Client: The target is F(420)H(2) dehydrogenase subunit C from Candidatus Heimdallarchaeota.

Target sequence: MAAIEQEKTDLVEVLSSELDASITLKKERRMWVEIDSKKIVDVCLKALQLGFEHLSTISAVDWLEEGRFELVYHLWSYKYRTSLNIKTKIDRNKPSISSINSIWDTYAETCERECHELFGINFEGNSNLTPLFLEDWQGPPPFLKDFNWREYTLKEHYKEENPREQVYFEVKK

Starting minibinder: QRDEEFEKKMRLIEFSFRRFDRALKDWYYDDDDDDEEEEQFGRQLKEHAEFFLTLYNNMRRRRNQ

Consultant: Every structure and effect described here is a computed prediction, not a measurement.

Client: What happens if the binder's Lys9 changes to Glu, Phe20 to Leu and Glu47 to Arg?

Consultant: That mutant ranks lower, so the starting design remains the parent. In the binder's first helix, Lys9 forms a salt bridge with target Glu135, and Phe20 rests against target Glu114. In its second, Glu47 pairs with target Arg150. The charge reversals could turn attraction into repulsion, but the mutant has no reliable placement to confirm it.

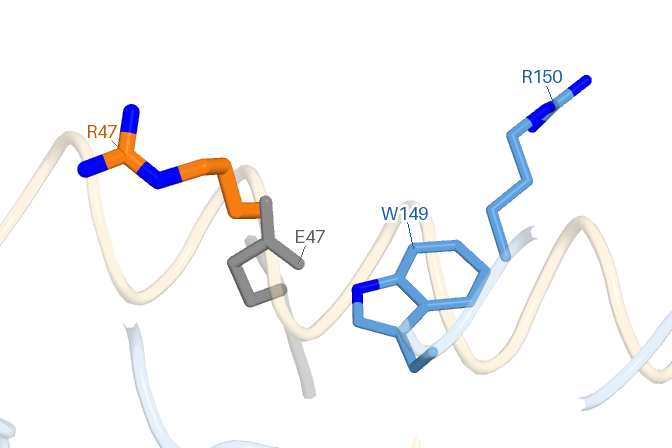
Glu47 to Arg, with the old side chain gray, the new one orange, and target Trp149 and Arg150 blue. The close-ups each come from a single predicted structure, whose polar contacts are dashed; the description keeps to bonds found in a majority of the models.

Client: What about Glu50 to Ala with Arg62 to Glu?

Consultant: The pair is predicted to diminish binding greatly and is dropped. Both sit in the second helix, where Glu50 bridges to target Arg150 and Arg62 grazes target His157. The mutant's position is uncertain, and either change could be responsible.

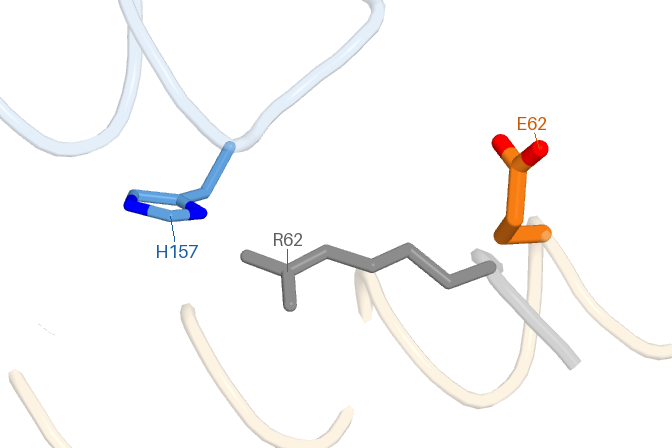
Arg62 to Glu, beside target His157.

Client: And Lys25 to Arg with Trp27 to Tyr?

Consultant: The ranking hardly moves, and the parent stays. In the first helix, neither residue at 25 holds a target contact. Tyr27 lies against target Trp32 as tryptophan does, so a smaller aromatic ring seems sufficient.

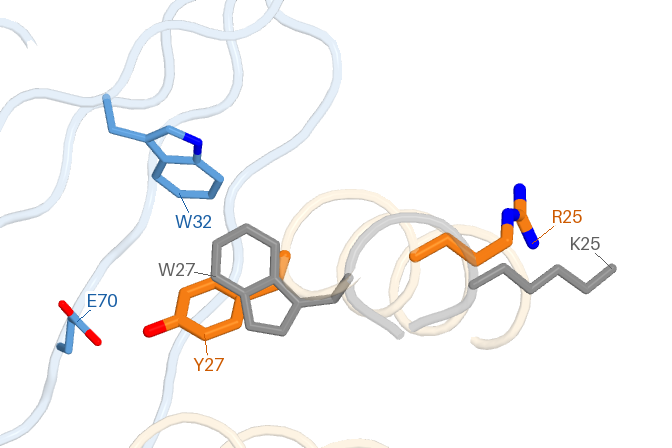
Trp27 to Tyr and Lys25 to Arg, with target Trp32 and Glu70.

Client: How do Glu38 to Ile and Arg62 to Leu fare?

Consultant: The calculation strongly disfavors them, and neither is kept. These second-helix positions only brush target Lys26 and His157, respectively. Such light contacts do not explain the loss, and the mutant cannot be placed dependably.

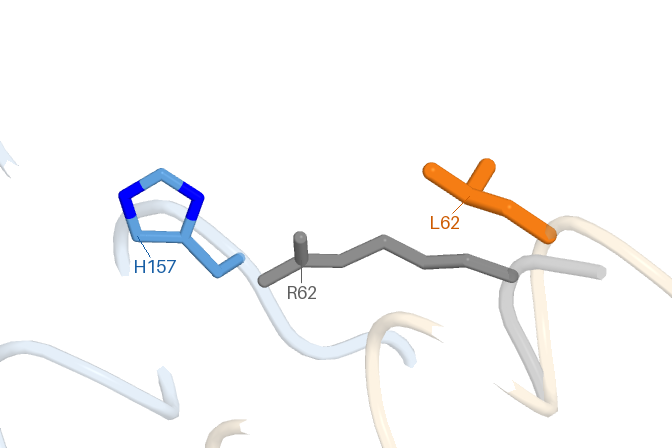
Arg62 to Leu, near target His157.

Client: What does Gln40 to Glu do?

Consultant: It is predicted to boost binding, and this mutant becomes the parent. Glu40, in the second helix, still leans on target Trp63 and adds a salt bridge to target Lys145. Adding charge with little change of shape probably explains the gain, even though binder Arg43 now sits near that same lysine.

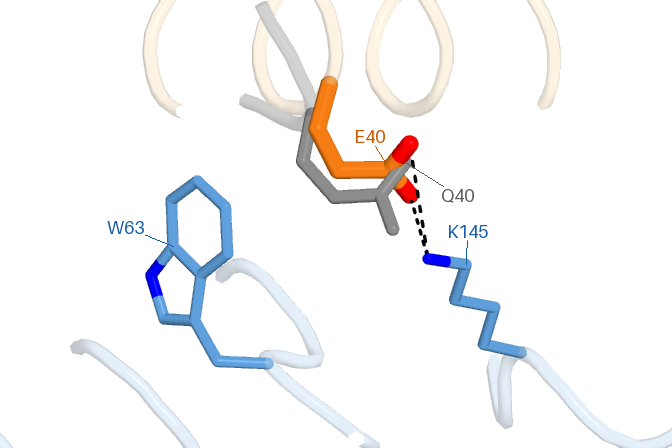
Gln40 to Glu, with target Trp63 and Lys145.

Client: Suppose Arg62 changes to Glu and Asn64 to Gln?

Consultant: That is a far poorer predicted binder and is set aside. Near the end of the second helix, Asn64 has no lasting partner and Arg62 only skims target His157. The mutant's placement is unresolved. Every large loss so far removes Arg62, which suggests it matters, although it never changes alone.

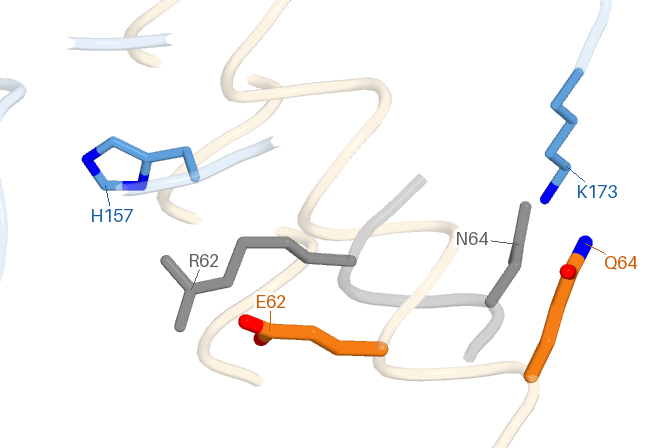
Arg62 to Glu and Asn64 to Gln, with target His157 and Lys173.

Client: What about Arg18 to Ile and Gln44 to Asn?

Consultant: They rank lower, so the parent stands. Position 18, in the first helix, has no steady partner either way. In the second, Gln44 hydrogen-bonds to the backbone of target Asp62, while the shorter Asn bonds to that of Ala60. The binder shifts, and its Leu12 and Ser16 lose their packing against target Leu132 and Phe133, which may account for the cost.

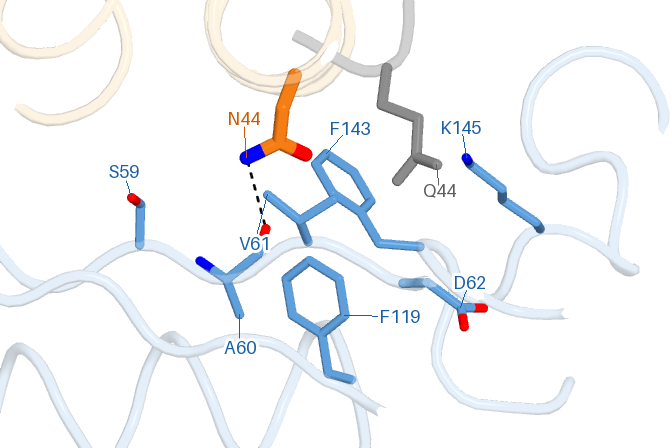
Gln44 to Asn, with target residues including Ala60, Val61 and Asp62.

Client: And Asp32 to Ser, Glu37 to Pro, Gln44 to Asn and Tyr56 to His?

Consultant: Predicted binding falls sharply, and all are discarded. The parent's loop residue Asp32 grazes target Lys27. Along its second helix, Glu37 meets target Trp63 and Lys89, Gln44 bonds to target Asp62, and Tyr56 touches target Phe169. Proline removes a charge and might distort the helix, but no trustworthy arrangement emerges and the causes cannot be separated.

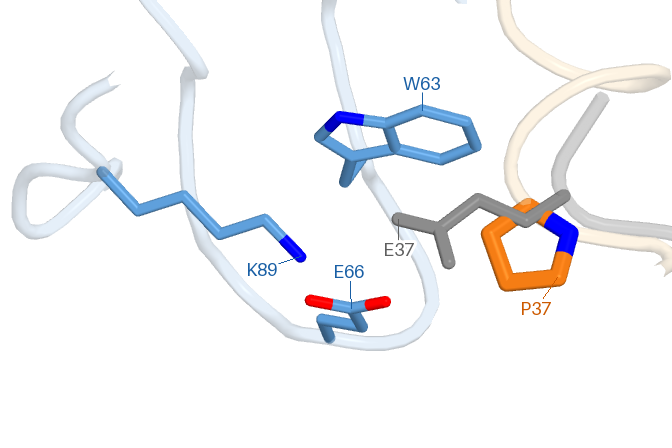
Glu37 to Pro, with target Trp63, Glu66 and Lys89.

Client: How does Leu53 to Arg compare?

Consultant: It ranks about level and is not adopted. This second-helix position loses its contact with target Phe169, and binder Glu50 loses its salt bridge to target Arg150. Neither interaction appears essential here.

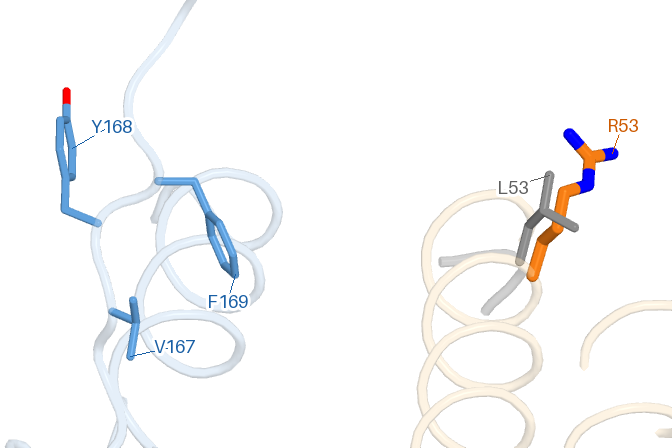
Leu53 to Arg, with target Val167, Tyr168 and Phe169.

Client: And Gln1 to Ser?

Consultant: Predicted binding is essentially unchanged, so Gln1 stays. At the binder's free end, neither residue engages the target consistently.

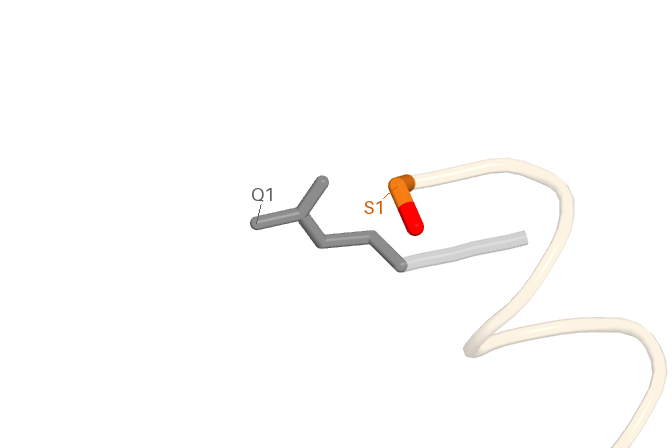
Gln1 to Ser, with no target residue near enough to draw.

Client: What comes of Tyr29 to Glu, Glu38 to Asp and Phe41 to Arg?

Consultant: The calculation favors them, and all three enter the parent. Position 29, in the first helix, still has no regular partner. In the second, Asp38 gains a salt bridge to target Lys26. Arg41 keeps phenylalanine's contact with target Val61, reaches Trp63 and pairs with Glu70, despite the target's nearby Lys87. Arginine's long stem and charged tip plausibly suit this mixed surface, though the gain belongs to the set.

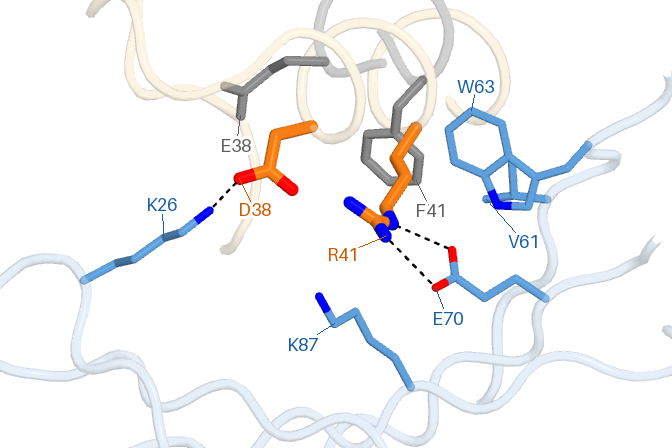
Phe41 to Arg and Glu38 to Asp, with target Lys26, Val61, Trp63, Glu70 and Lys87.

Client: What about Ala23 to Leu with Trp27 to Tyr?

Consultant: This is a better predicted binder and the new parent. In the first helix, Leu23 reaches target Thr57 and His74, where alanine makes no stable contact. Tyr27 stays against target Trp32, gives up Thr57 and His74, and hydrogen-bonds to Ser83 instead of Asn85. Since the earlier Tyr27 mutant ranks level, leucine filling space is the likelier contributor, though the two may cooperate.

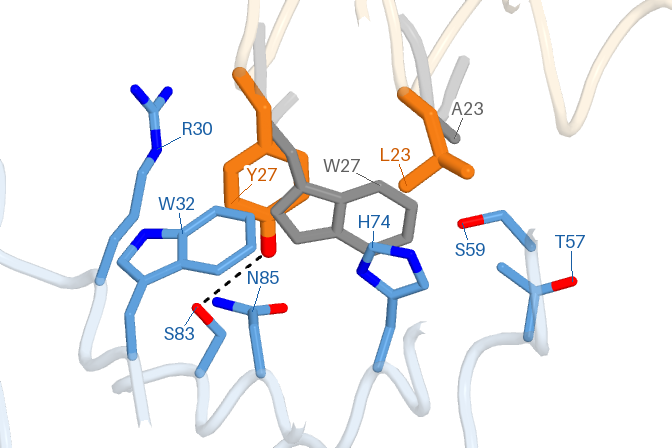
Trp27 to Tyr and Ala23 to Leu, with target residues including Trp32, Thr57, His74 and Ser83.

Client: And Lys9 to Arg, Phe20 to Tyr, Phe51 to Gly and Asn58 to Asp?

Consultant: That mutant ranks far lower and is dropped. The parent's Phe51, in the second helix, nestles among target Leu134, Trp137, Pro142, Phe143 and Trp149. Glycine would empty that hydrophobic pocket and could loosen the helix. It is only a suspect, because the modelled complex is unreliable and the other changes affect positions facing target Glu135, Glu114 and His157.

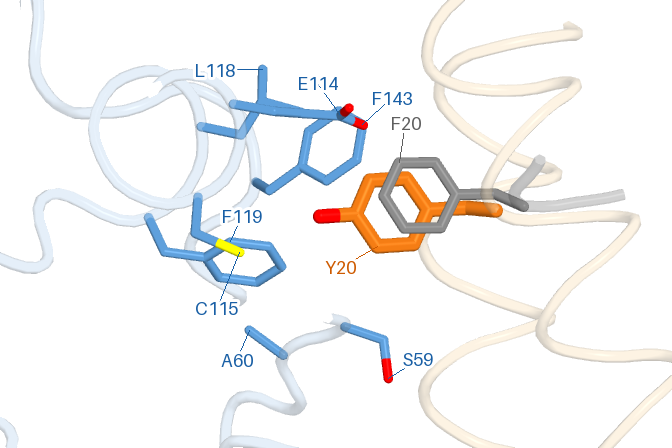
Phe20 to Tyr, with target residues including Ser59, Glu114 and Leu118.

Client: How about Leu45 to Ile and Leu55 to Lys?

Consultant: They are heavily disfavored by the calculation, leaving the parent in place. In the second helix, Leu45 scarcely reaches target Ser59, whereas Leu55 sits against target Leu134. A charge on that oily patch would probably be costly, though the mutant yields no convincing placement.

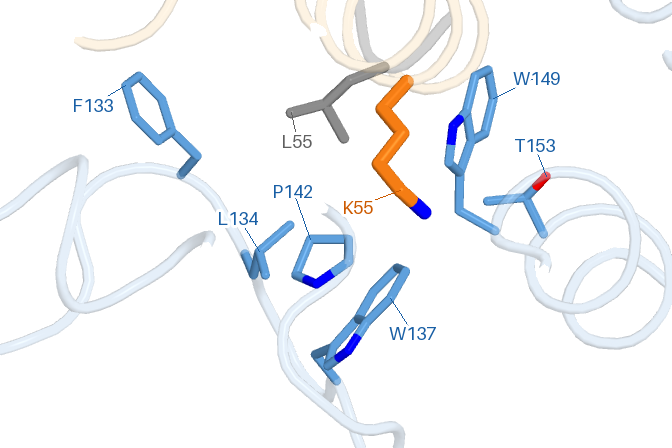
Leu55 to Lys, with target residues including Phe133, Leu134 and Trp137.

Client: What do Glu47 to Asn and Asn58 to Leu give?

Consultant: A comparable predicted binder, which is not carried forward. In the second helix, Asn47 replaces the salt bridge to target Arg150 with hydrogen bonds to it and Trp149, so a negative charge seems optional. Leu58 still touches target His157 but cannot hydrogen-bond to it.

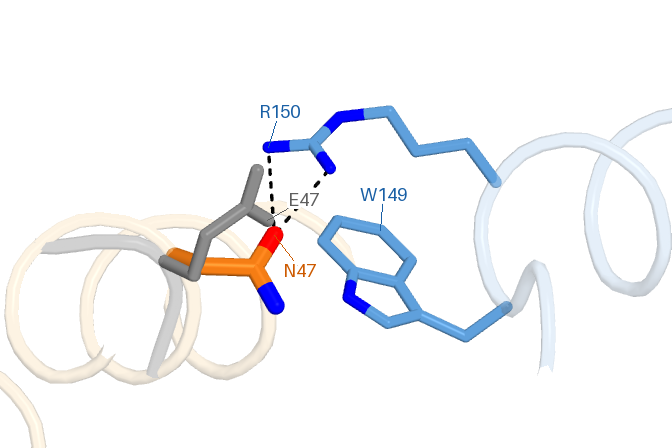
Glu47 to Asn, with target Trp149 and Arg150.

Client: And Ile13 to Tyr, Asp26 to Asn, Leu45 to Ile and Asn58 to Thr?

Consultant: The calculation shows no real preference, so the parent stays. Tyr13, in the first helix, gains a hydrogen bond to the backbone of target Phe133, while Thr58 loses the bond to target His157. Asn26 keeps its backbone bond to target Arg30, and Ile45 remains marginal. Tolerance of Ile45 here points toward Lys55 as the earlier problem.

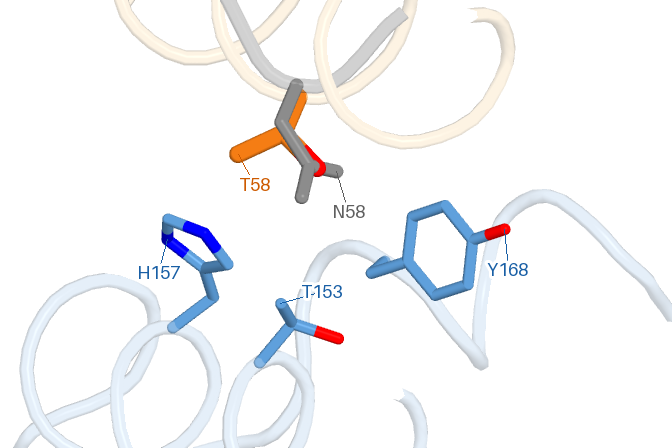
Asn58 to Thr, with target Thr153, His157 and Tyr168.

Client: What about Ile13 to Ala, Glu47 to Asn, Thr54 to Tyr and Met59 to Phe?

Consultant: Together they are predicted to boost binding, and the parent takes all four. In the second helix, Tyr54 extends beyond target Trp149 to Thr153 and His157, hydrogen-bonding to the histidine. Phe59 and binder Leu55 now meet target Phe133 as Ala13 recedes from it, and Asn47 bonds to target Trp149 and Arg150. Broader aromatic packing may be the reason, but no change is isolated.

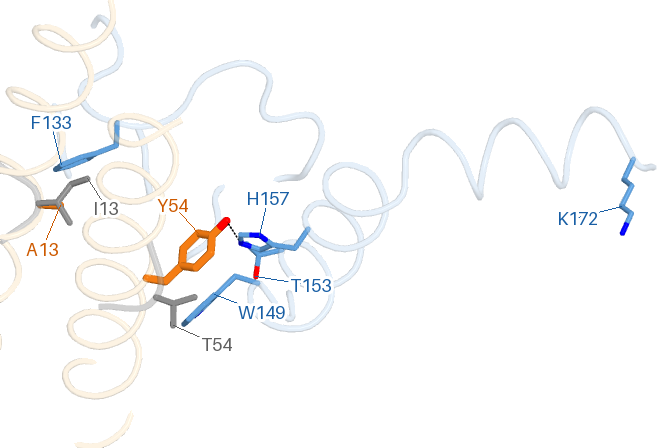
Thr54 to Tyr and Ile13 to Ala, with target residues including Phe133, Trp149, Thr153 and His157.

Client: And Asp33 to Gln with Leu45 to Ser?

Consultant: They rank about the same as the parent and are not kept. Loop position 33 has no persistent partner either way, and Ser45 gives up only faint contact with target Ala60 and Val61.

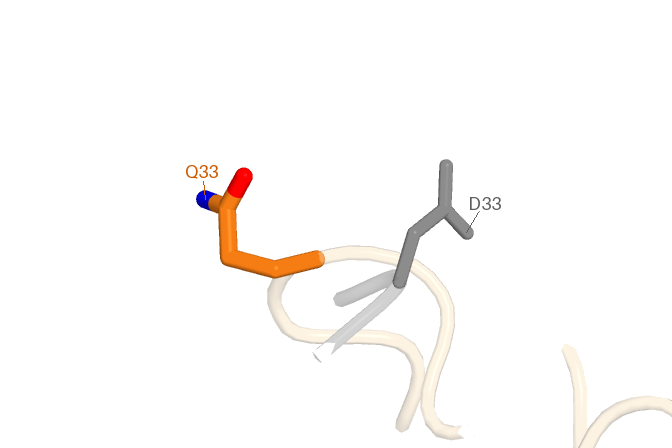
Asp33 to Gln, with no target residue within drawing range.

Client: Which design ranks highest overall?

Consultant: The current parent, a far better predicted binder than the start, with a confidently modelled interface. It carries Ile13 to Ala, Ala23 to Leu, Trp27 to Tyr, Tyr29 to Glu, Glu38 to Asp, Gln40 to Glu, Phe41 to Arg, Glu47 to Asn, Thr54 to Tyr and Met59 to Phe.

Final sequence: QRDEEFEKKMRLAEFSFRRFDRLLKDYYEDDDDDDEEDEERGRQLKNHAEFFLYLYNNFRRRRNQ

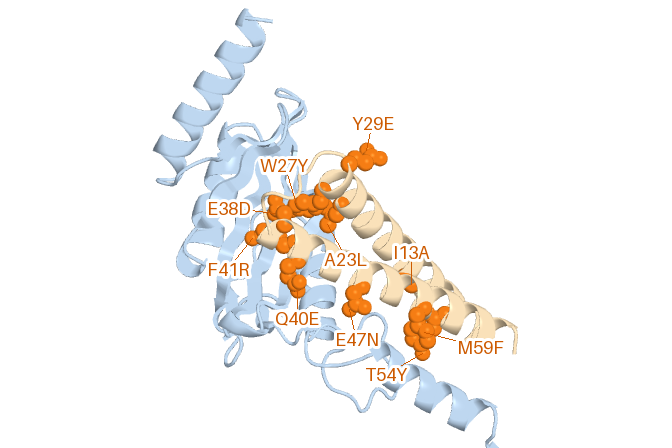
The final complex, with the target pale blue, the binder pale orange and the changed side chains as orange spheres.

Client: What does this target want from a binder?

Consultant: The predictions favor a hydrophobic face on the second helix: Phe51 in the pocket around target Trp137 and Phe143, Phe52, Leu55 and Phe59 against target Phe133, and Tyr54 along target Trp149 and His157. On the first helix, they favor Leu23 against target Thr57 and His74, with an aromatic ring at 27 beside target Trp32.

Around that packing, they favor complementary charges. Glu40 opposite target Lys145 has the cleanest evidence. Asp38 and Arg41, facing target Lys26 and Glu70, are supported as part of a group, while Lys9 and Arg19 retain their pairing with target Glu135 and Glu114. Position 47 accepts Glu or Asn, and positions 1, 45 and 53 appear tolerant.

The warnings are inferred from combined changes. The predictions disfavor mutants with glycine at 51, lysine at 55, proline at 37, the shorter Asn at 44, or reversed charges at 9 and 47. They also favor keeping Arg62, which pairs with target Glu135 in the final model.